Editing a minibinder against an L,D-transpeptidase

The starting design is a 94-residue minibinder with three helices and one strand. It sits against an L,D-transpeptidase from Bacillota, possibly a single domain of that enzyme. All structures and binding effects here come from computational prediction, not measurement.

Target sequence: MWYYKNGNLIVQTPVVTGTANGRHDTPRGVYEAWLMEANRYLKGFNDDGSKYKVPVKYWIQLDYTGVGIHDTYYRGAYGGNIYKYNGSHGCINTPLGNVSKLYNNLEKGTPAIIY

Starting design: RKETRKELREFLKNMRERFEEFMKRFDRDDDDDDDDDDRERRRRRLRRIVLRLMRKLAEKLKKAGKGNDVLLLAVLDPEEANEEMQEEFRRIMR

The binder's strand, residues 70 to 74, makes backbone hydrogen bonds with target Trp2 and Tyr4 on one side and target Pro111, Ile113 and Tyr115 on the other. Its first helix lies along target Arg28 to Glu32, its second touches target Pro111 and Tyr115, and its third covers target Trp2 and Tyr4. Each round edits the incumbent, the best design so far. Edited positions always belong to the binder.

1. Q: How does changing Leu73 to Val and Pro78 to Leu affect predicted recognition of the target?
A: Recognition looks essentially the same, so the incumbent stays. On the strand, Leu73 contacts target Trp2 and Ile113, whereas Val73 packs against target Met1, Ile92 and Ile114 and bonds to the backbone of target Ile113 and Tyr115. This suggests the strand has slipped by one residue. Loop position 78 trades target Gly80 and Tyr83 for Tyr115, and the rearrangement brings no net gain.

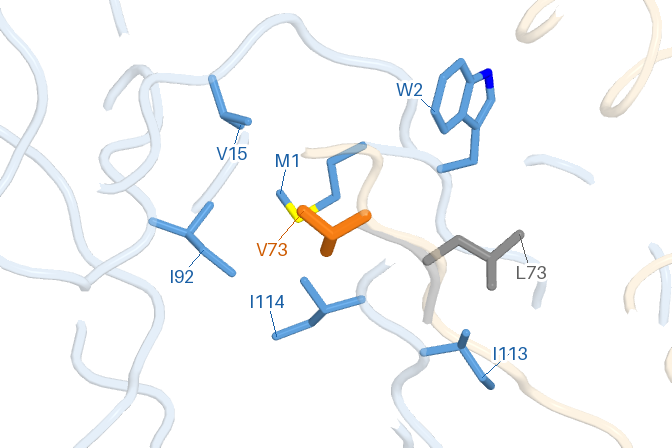
Leu73 to Val near target Met1, Trp2, Ile92 and Ile114, with the old side chain gray, the new one orange and target residues blue. Each close-up shows one of several predicted models, with close polar atoms joined by dashes; the text goes by what most predictions agree on, which may be fewer bonds.

2. Q: Evaluate Phe19 to Met with Leu71 to Ile: is the predicted binder better, worse or equivalent?
A: Equivalent, and neither edit is kept. In the first helix, Met19 still touches target Gly29 but not Arg28. Ile71 preserves the strand's backbone bond to target Tyr4 while losing contact with target Pro111. Both swaps remain hydrophobic, which may be why they are tolerated.

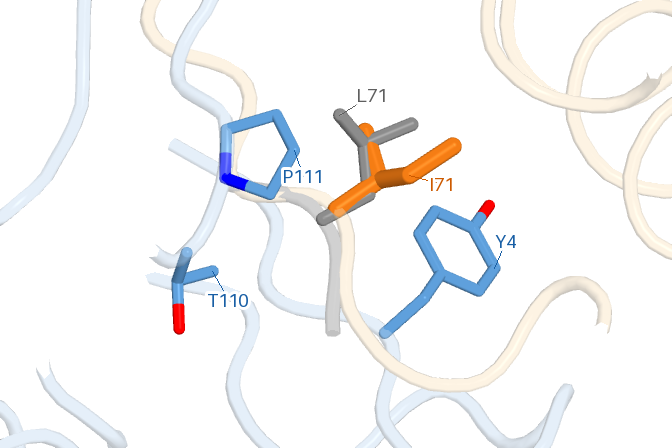
Leu71 to Ile beside target Tyr4, Thr110 and Pro111.

3. Q: What is the predicted effect on binding of Leu72 to Tyr and Ala74 to Phe?
A: Negative. Leu72 fills a hydrophobic pocket formed by target Met1, Ile69, Leu102 and Ala112, while Tyr72 only grazes the target. Phe74 reaches target Met1 and Val15, but both positions lose their backbone bonds. The rings are probably too bulky for the strand to seat properly.

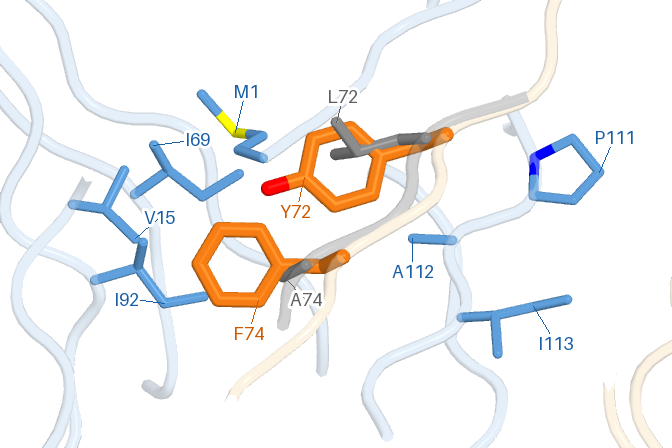
Leu72 to Tyr and Ala74 to Phe among target Met1, Val15, Ile69 and Ala112.

4. Q: What do Asp69 to Pro and Leu72 to Val do to modelled recognition?
A: It barely changes, and the incumbent stands. In the loop before the strand, Pro69 gives up the hydrogen bond to target Asn6. Val72 contacts target Met1 and Tyr3 rather than the deeper pocket, but keeps a backbone bond to target Ile113. A smaller aliphatic residue appears acceptable here.

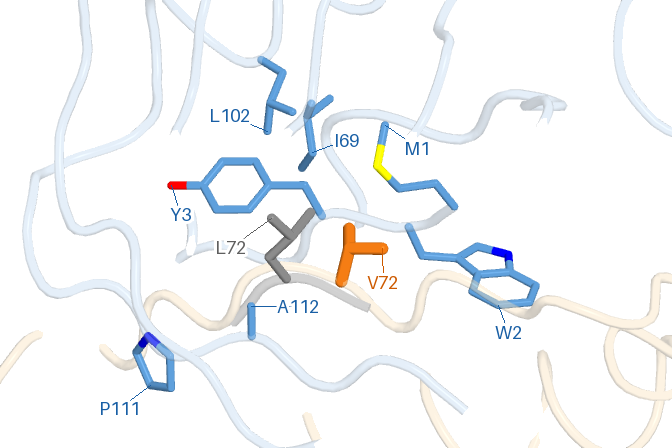
Leu72 to Val near target Met1, Tyr3, Ile69 and Leu102.

5. Q: Evaluate Leu73 to Val with Gln86 to Thr: better, worse or equivalent in the prediction?
A: Better, and this becomes the incumbent. Val73 again moves to target Met1, Ile92 and Ile114. With the strand shifted, Leu71 occupies the pocket by target Leu102, and Leu72 lies on target Trp2. In the third helix, Thr86 retains glutamine's hydrogen bond to target Gln12 and adds bonds to target Trp2 and Tyr4. Val73 brought no gain when paired with Leu78, so Thr86 may matter, though neither edit is tested alone.

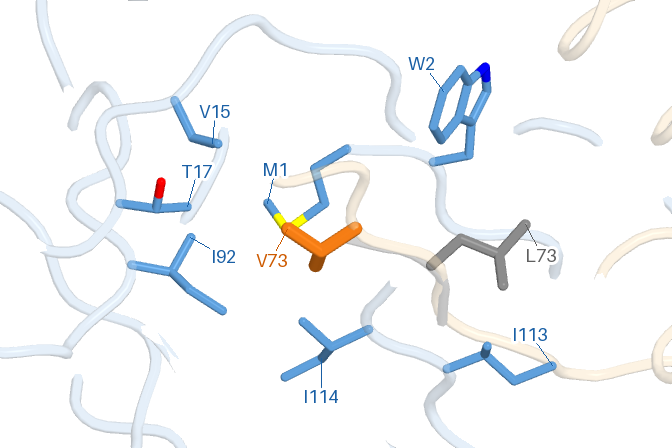
Leu73 to Val amid target Met1, Val15, Ile92 and Ile114.

6. Q: How are Asp69 to Leu and Leu72 to Gly expected to affect binding?
A: Negatively, and by a large margin. Leu69 cannot reproduce aspartate's salt bridge to target Lys5 or its hydrogen bond to target Asn6. Gly72 loses the packing against target Trp2, Tyr4 and Ile113, along with the backbone bond to Trp2. Glycine's flexibility probably also loosens the strand.

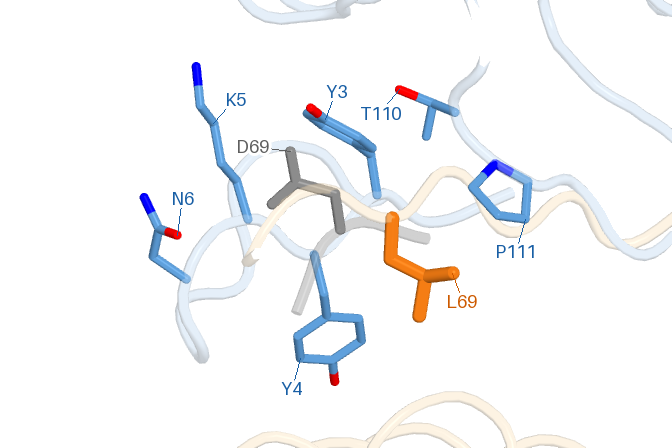
Asp69 to Leu near target Tyr4, Lys5, Asn6 and Thr110.

7. Q: How is recognition predicted to respond to Arg16 to Glu and Leu71 to Arg?
A: It suffers badly, and no reliable binding arrangement emerges. In the incumbent, Arg16 in the first helix rests on target Val30, and Leu71 is enclosed by target Met1, Tyr3, Leu102 and Ala112. Burying a charge in that oily pocket is a likely cause, but Glu16 may contribute too.

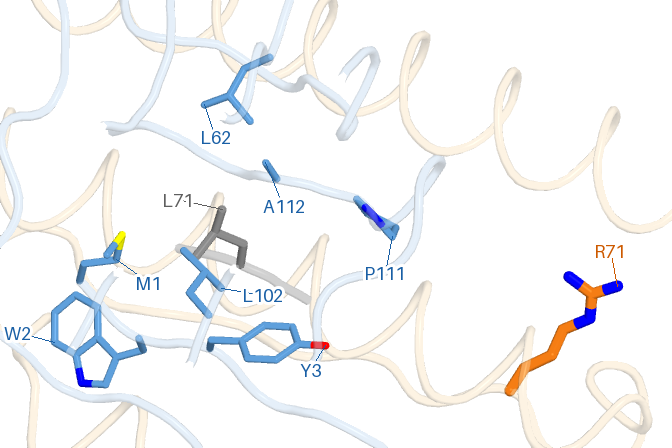
Leu71 to Arg, laid onto the incumbent's pose, near target Met1, Tyr3, Leu102 and Ala112.

8. Q: Evaluate Asp27 to Ile with Val50 to Ala: a better, worse or equivalent modelled binder?
A: Much worse, with no dependable placement on the target. The edits remove the first helix's salt bridge to target Arg28 and shrink a second-helix side chain that leans on target Tyr115. Losing that hydrophobic support could matter, but the two effects cannot be separated.

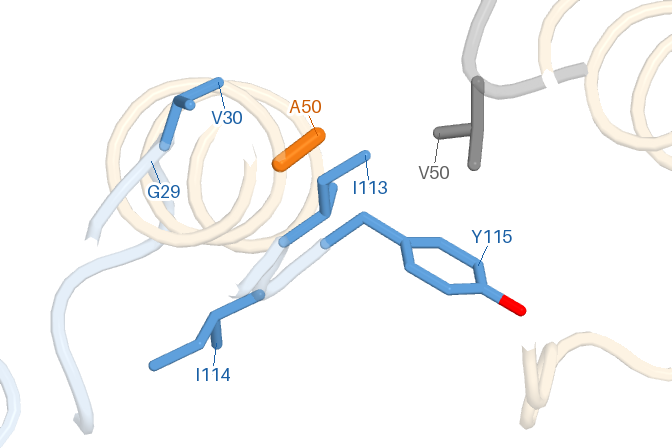
Val50 to Ala, laid onto the incumbent's pose, near target Val30, Ile113 and Tyr115.

9. Q: What is the computed effect on binding of Arg16 to Glu and Met23 to Glu?
A: Negative, severely so, and the binder's position is again uncertain. Arg16 and Met23 pack against target Val30 and Arg28 respectively. Glutamate offers less nonpolar surface, which may undermine the first helix's hold even with a positive target residue nearby.

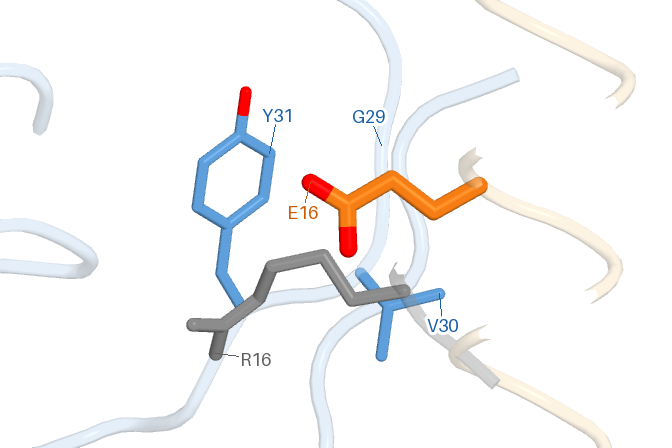
Arg16 to Glu beside target Gly29, Val30 and Tyr31.

10. Q: What happens to predicted recognition with Leu61 to Arg and Leu76 to Glu?
A: Recognition improves, and both edits enter the incumbent. In the second helix, Leu61 has no consistent target contact, whereas Arg61 reaches target Pro111. Glu76, in the loop after the strand, touches target Tyr83 just as leucine does. Its negative charge may suit nearby target Arg28, although the contacts do not establish which edit helps.

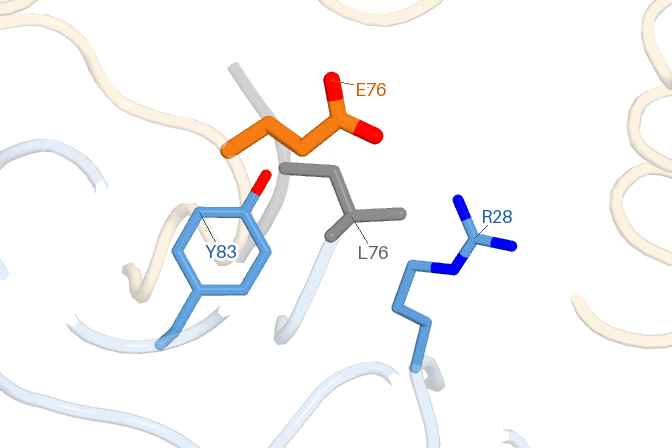
Leu76 to Glu near target Arg28 and Tyr83.

11. Q: Evaluate Asp27 to Ala with Glu76 to Lys: is the binder predicted to be better, worse or equivalent?
A: Worse. Ala27 forfeits the salt bridge to target Arg28, while Lys76 leaves target Tyr83 and puts a positive charge near that same arginine. Exchanging attraction for repulsion plausibly explains the decline.

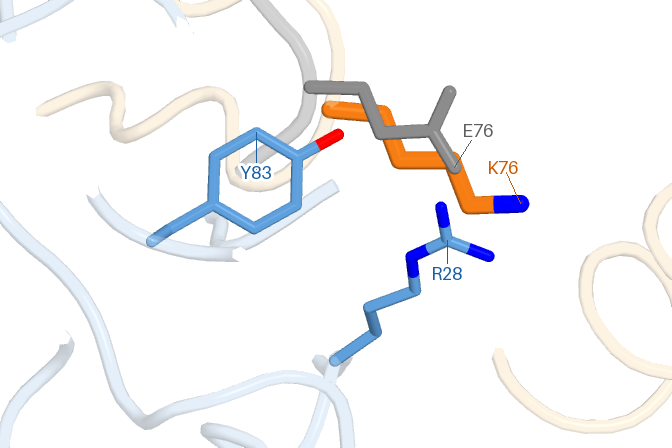
Glu76 to Lys near target Arg28 and Tyr83.

12. Q: What effect on binding is expected from Leu46 to Gln and Ala74 to Asp?
A: Negative. In the second helix, Leu46 packs against target Tyr115, a contact Gln46 does not sustain. Asp74 stays against target Trp2 and Tyr115, placing a charge where alanine offers a methyl group. These aromatic surfaces seem to prefer nonpolar neighbours.

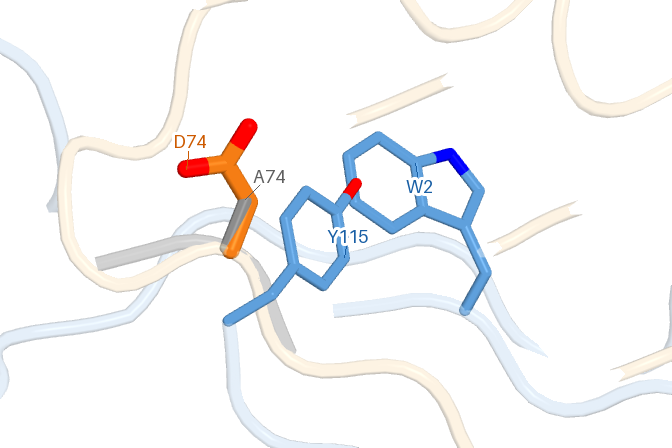
Ala74 to Asp beside target Trp2 and Tyr115.

13. Q: How do Arg16 to Tyr and Phe89 to Tyr alter modelled recognition?
A: Recognition suffers greatly. Tyr16 keeps target Val30 and adds Gly29. In the third helix, Tyr89 keeps target Tyr4 but exchanges Trp2 for Gly7. Binder Leu12 also loses target Glu32 and Pro111, and binder Asn68 loses its backbone bond to target Gly7. The helices may be displaced, though these contacts hardly explain so large a fall.

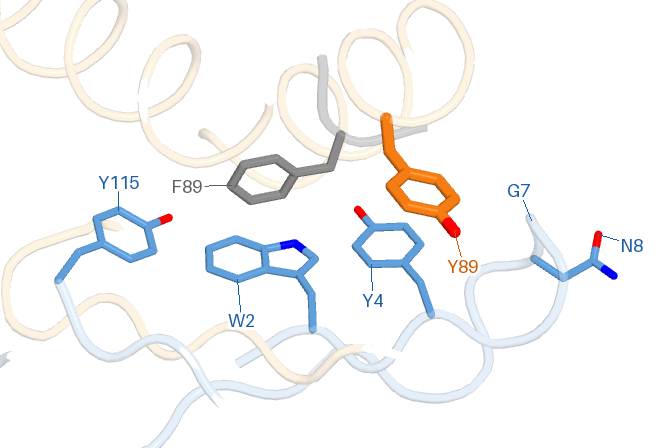
Phe89 to Tyr near target Trp2, Tyr4, Gly7 and Tyr115.

14. Q: Evaluate Arg61 to Lys with Leu72 to Phe: better, worse or equivalent as computed?
A: Worse. Lys61 fails to maintain arginine's contact with target Pro111. Phe72 keeps the backbone bond to target Trp2, but its side chain packs against target Ile113 and Tyr115 instead of Trp2 and Ile113. Binder Leu71 also loses target Leu102, suggesting that the larger ring disturbs the strand's fit.

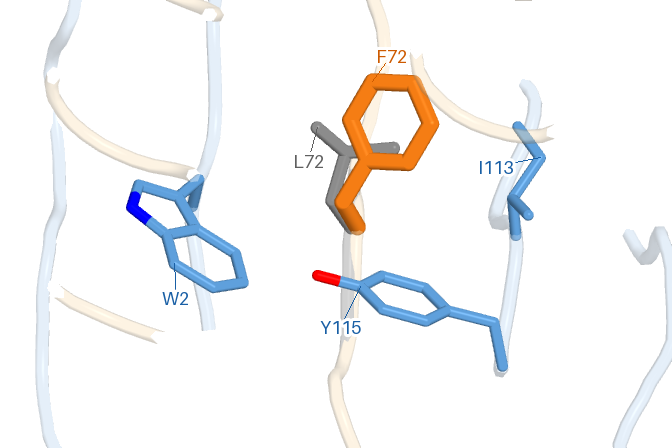
Leu72 to Phe among target Trp2, Ile113 and Tyr115.

15. Q: What is the predicted effect on binding of Asp69 to Asn and Leu71 to Ile?
A: Positive, and both are carried into the incumbent. Asn69 preserves the contacts with target Lys5 and Asn6 and replaces a like-charge approach to target Glu107 with a hydrogen bond. Ile71 keeps leucine's pocket contacts and adds target Ile69, Leu106 and Thr110. The same edit brought no gain in round 2, perhaps because position 71 then lay outside the pocket, though Asn69 could also account for this improvement.

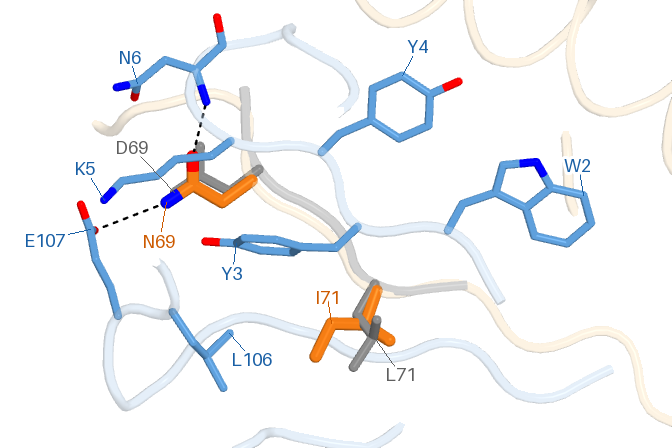
Leu71 to Ile and Asp69 to Asn near target Tyr3, Lys5, Asn6, Leu106 and Glu107.

16. Q: What do Phe19 to Leu and Val75 to Lys mean for predicted recognition?
A: Recognition suffers. Leu19 retains only target Gly29 from phenylalanine's patch of Arg28, Gly29 and Val30. Just past the strand, Lys75 keeps the backbone bond to target Tyr115 and gains a hydrogen bond to target Thr26, but loses valine's packing on target Thr17 and Tyr115. It also brings positive charge near target Arg28, which probably compounds the lost packing.

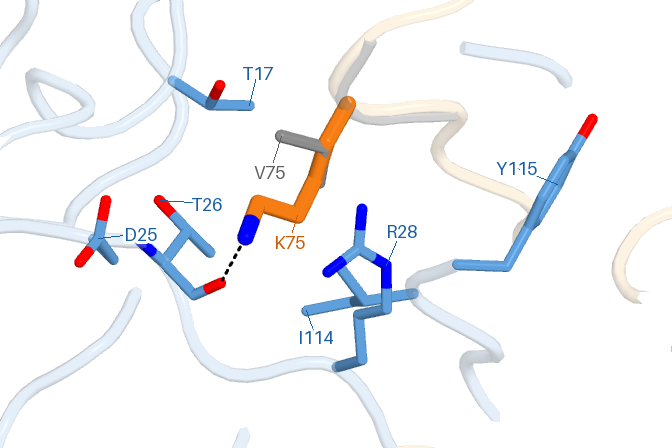
Val75 to Lys near target Thr17, Thr26, Arg28 and Tyr115.

The best design overall comes from round 15 and carries Arg61, Asn69, Ile71, Val73, Glu76 and Thr86. It is predicted to bind far better than the start, with a confidently modelled interface.

Final design: RKETRKELREFLKNMRERFEEFMKRFDRDDDDDDDDDDRERRRRRLRRIVLRLMRKLAEKRKKAGKGNNVILVAVEDPEEANEEMTEEFRRIMR

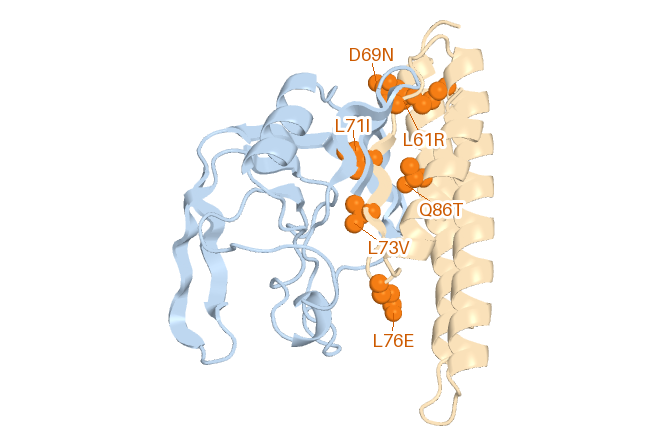
The final complex, with the target pale blue, the binder pale orange and the side chains that differ from the start as orange spheres.

What does this target want? Because the edits come in pairs, individual preferences are inferences. The predictions favor a strand that bonds to the target backbone on both sides and carries modest hydrophobic side chains: Ile71 in the pocket by target Leu102, Leu72 on target Trp2, Val73 against target Ile92 and Ile114, and small Ala74 and Val75 by target Tyr115. At its ends, they favor neutral, polar Asn69 near target Glu107 and acidic Glu76, which forms a salt bridge with target Arg28 in the final model.

On the helices, they favor keeping Arg16, Phe19 and Met23 over target Arg28 to Val30, Leu46 and Val50 on target Tyr115, and Phe89 on target Trp2 and Tyr4, with Thr86 supplying hydrogen bonds. Arg61 is favored too, although its target contact does not persist in the final model. The predictions argue against glycine, aromatic rings or charges within the strand, positive charge near target Arg28, and smaller or more polar replacements for the helices' hydrophobic contacts.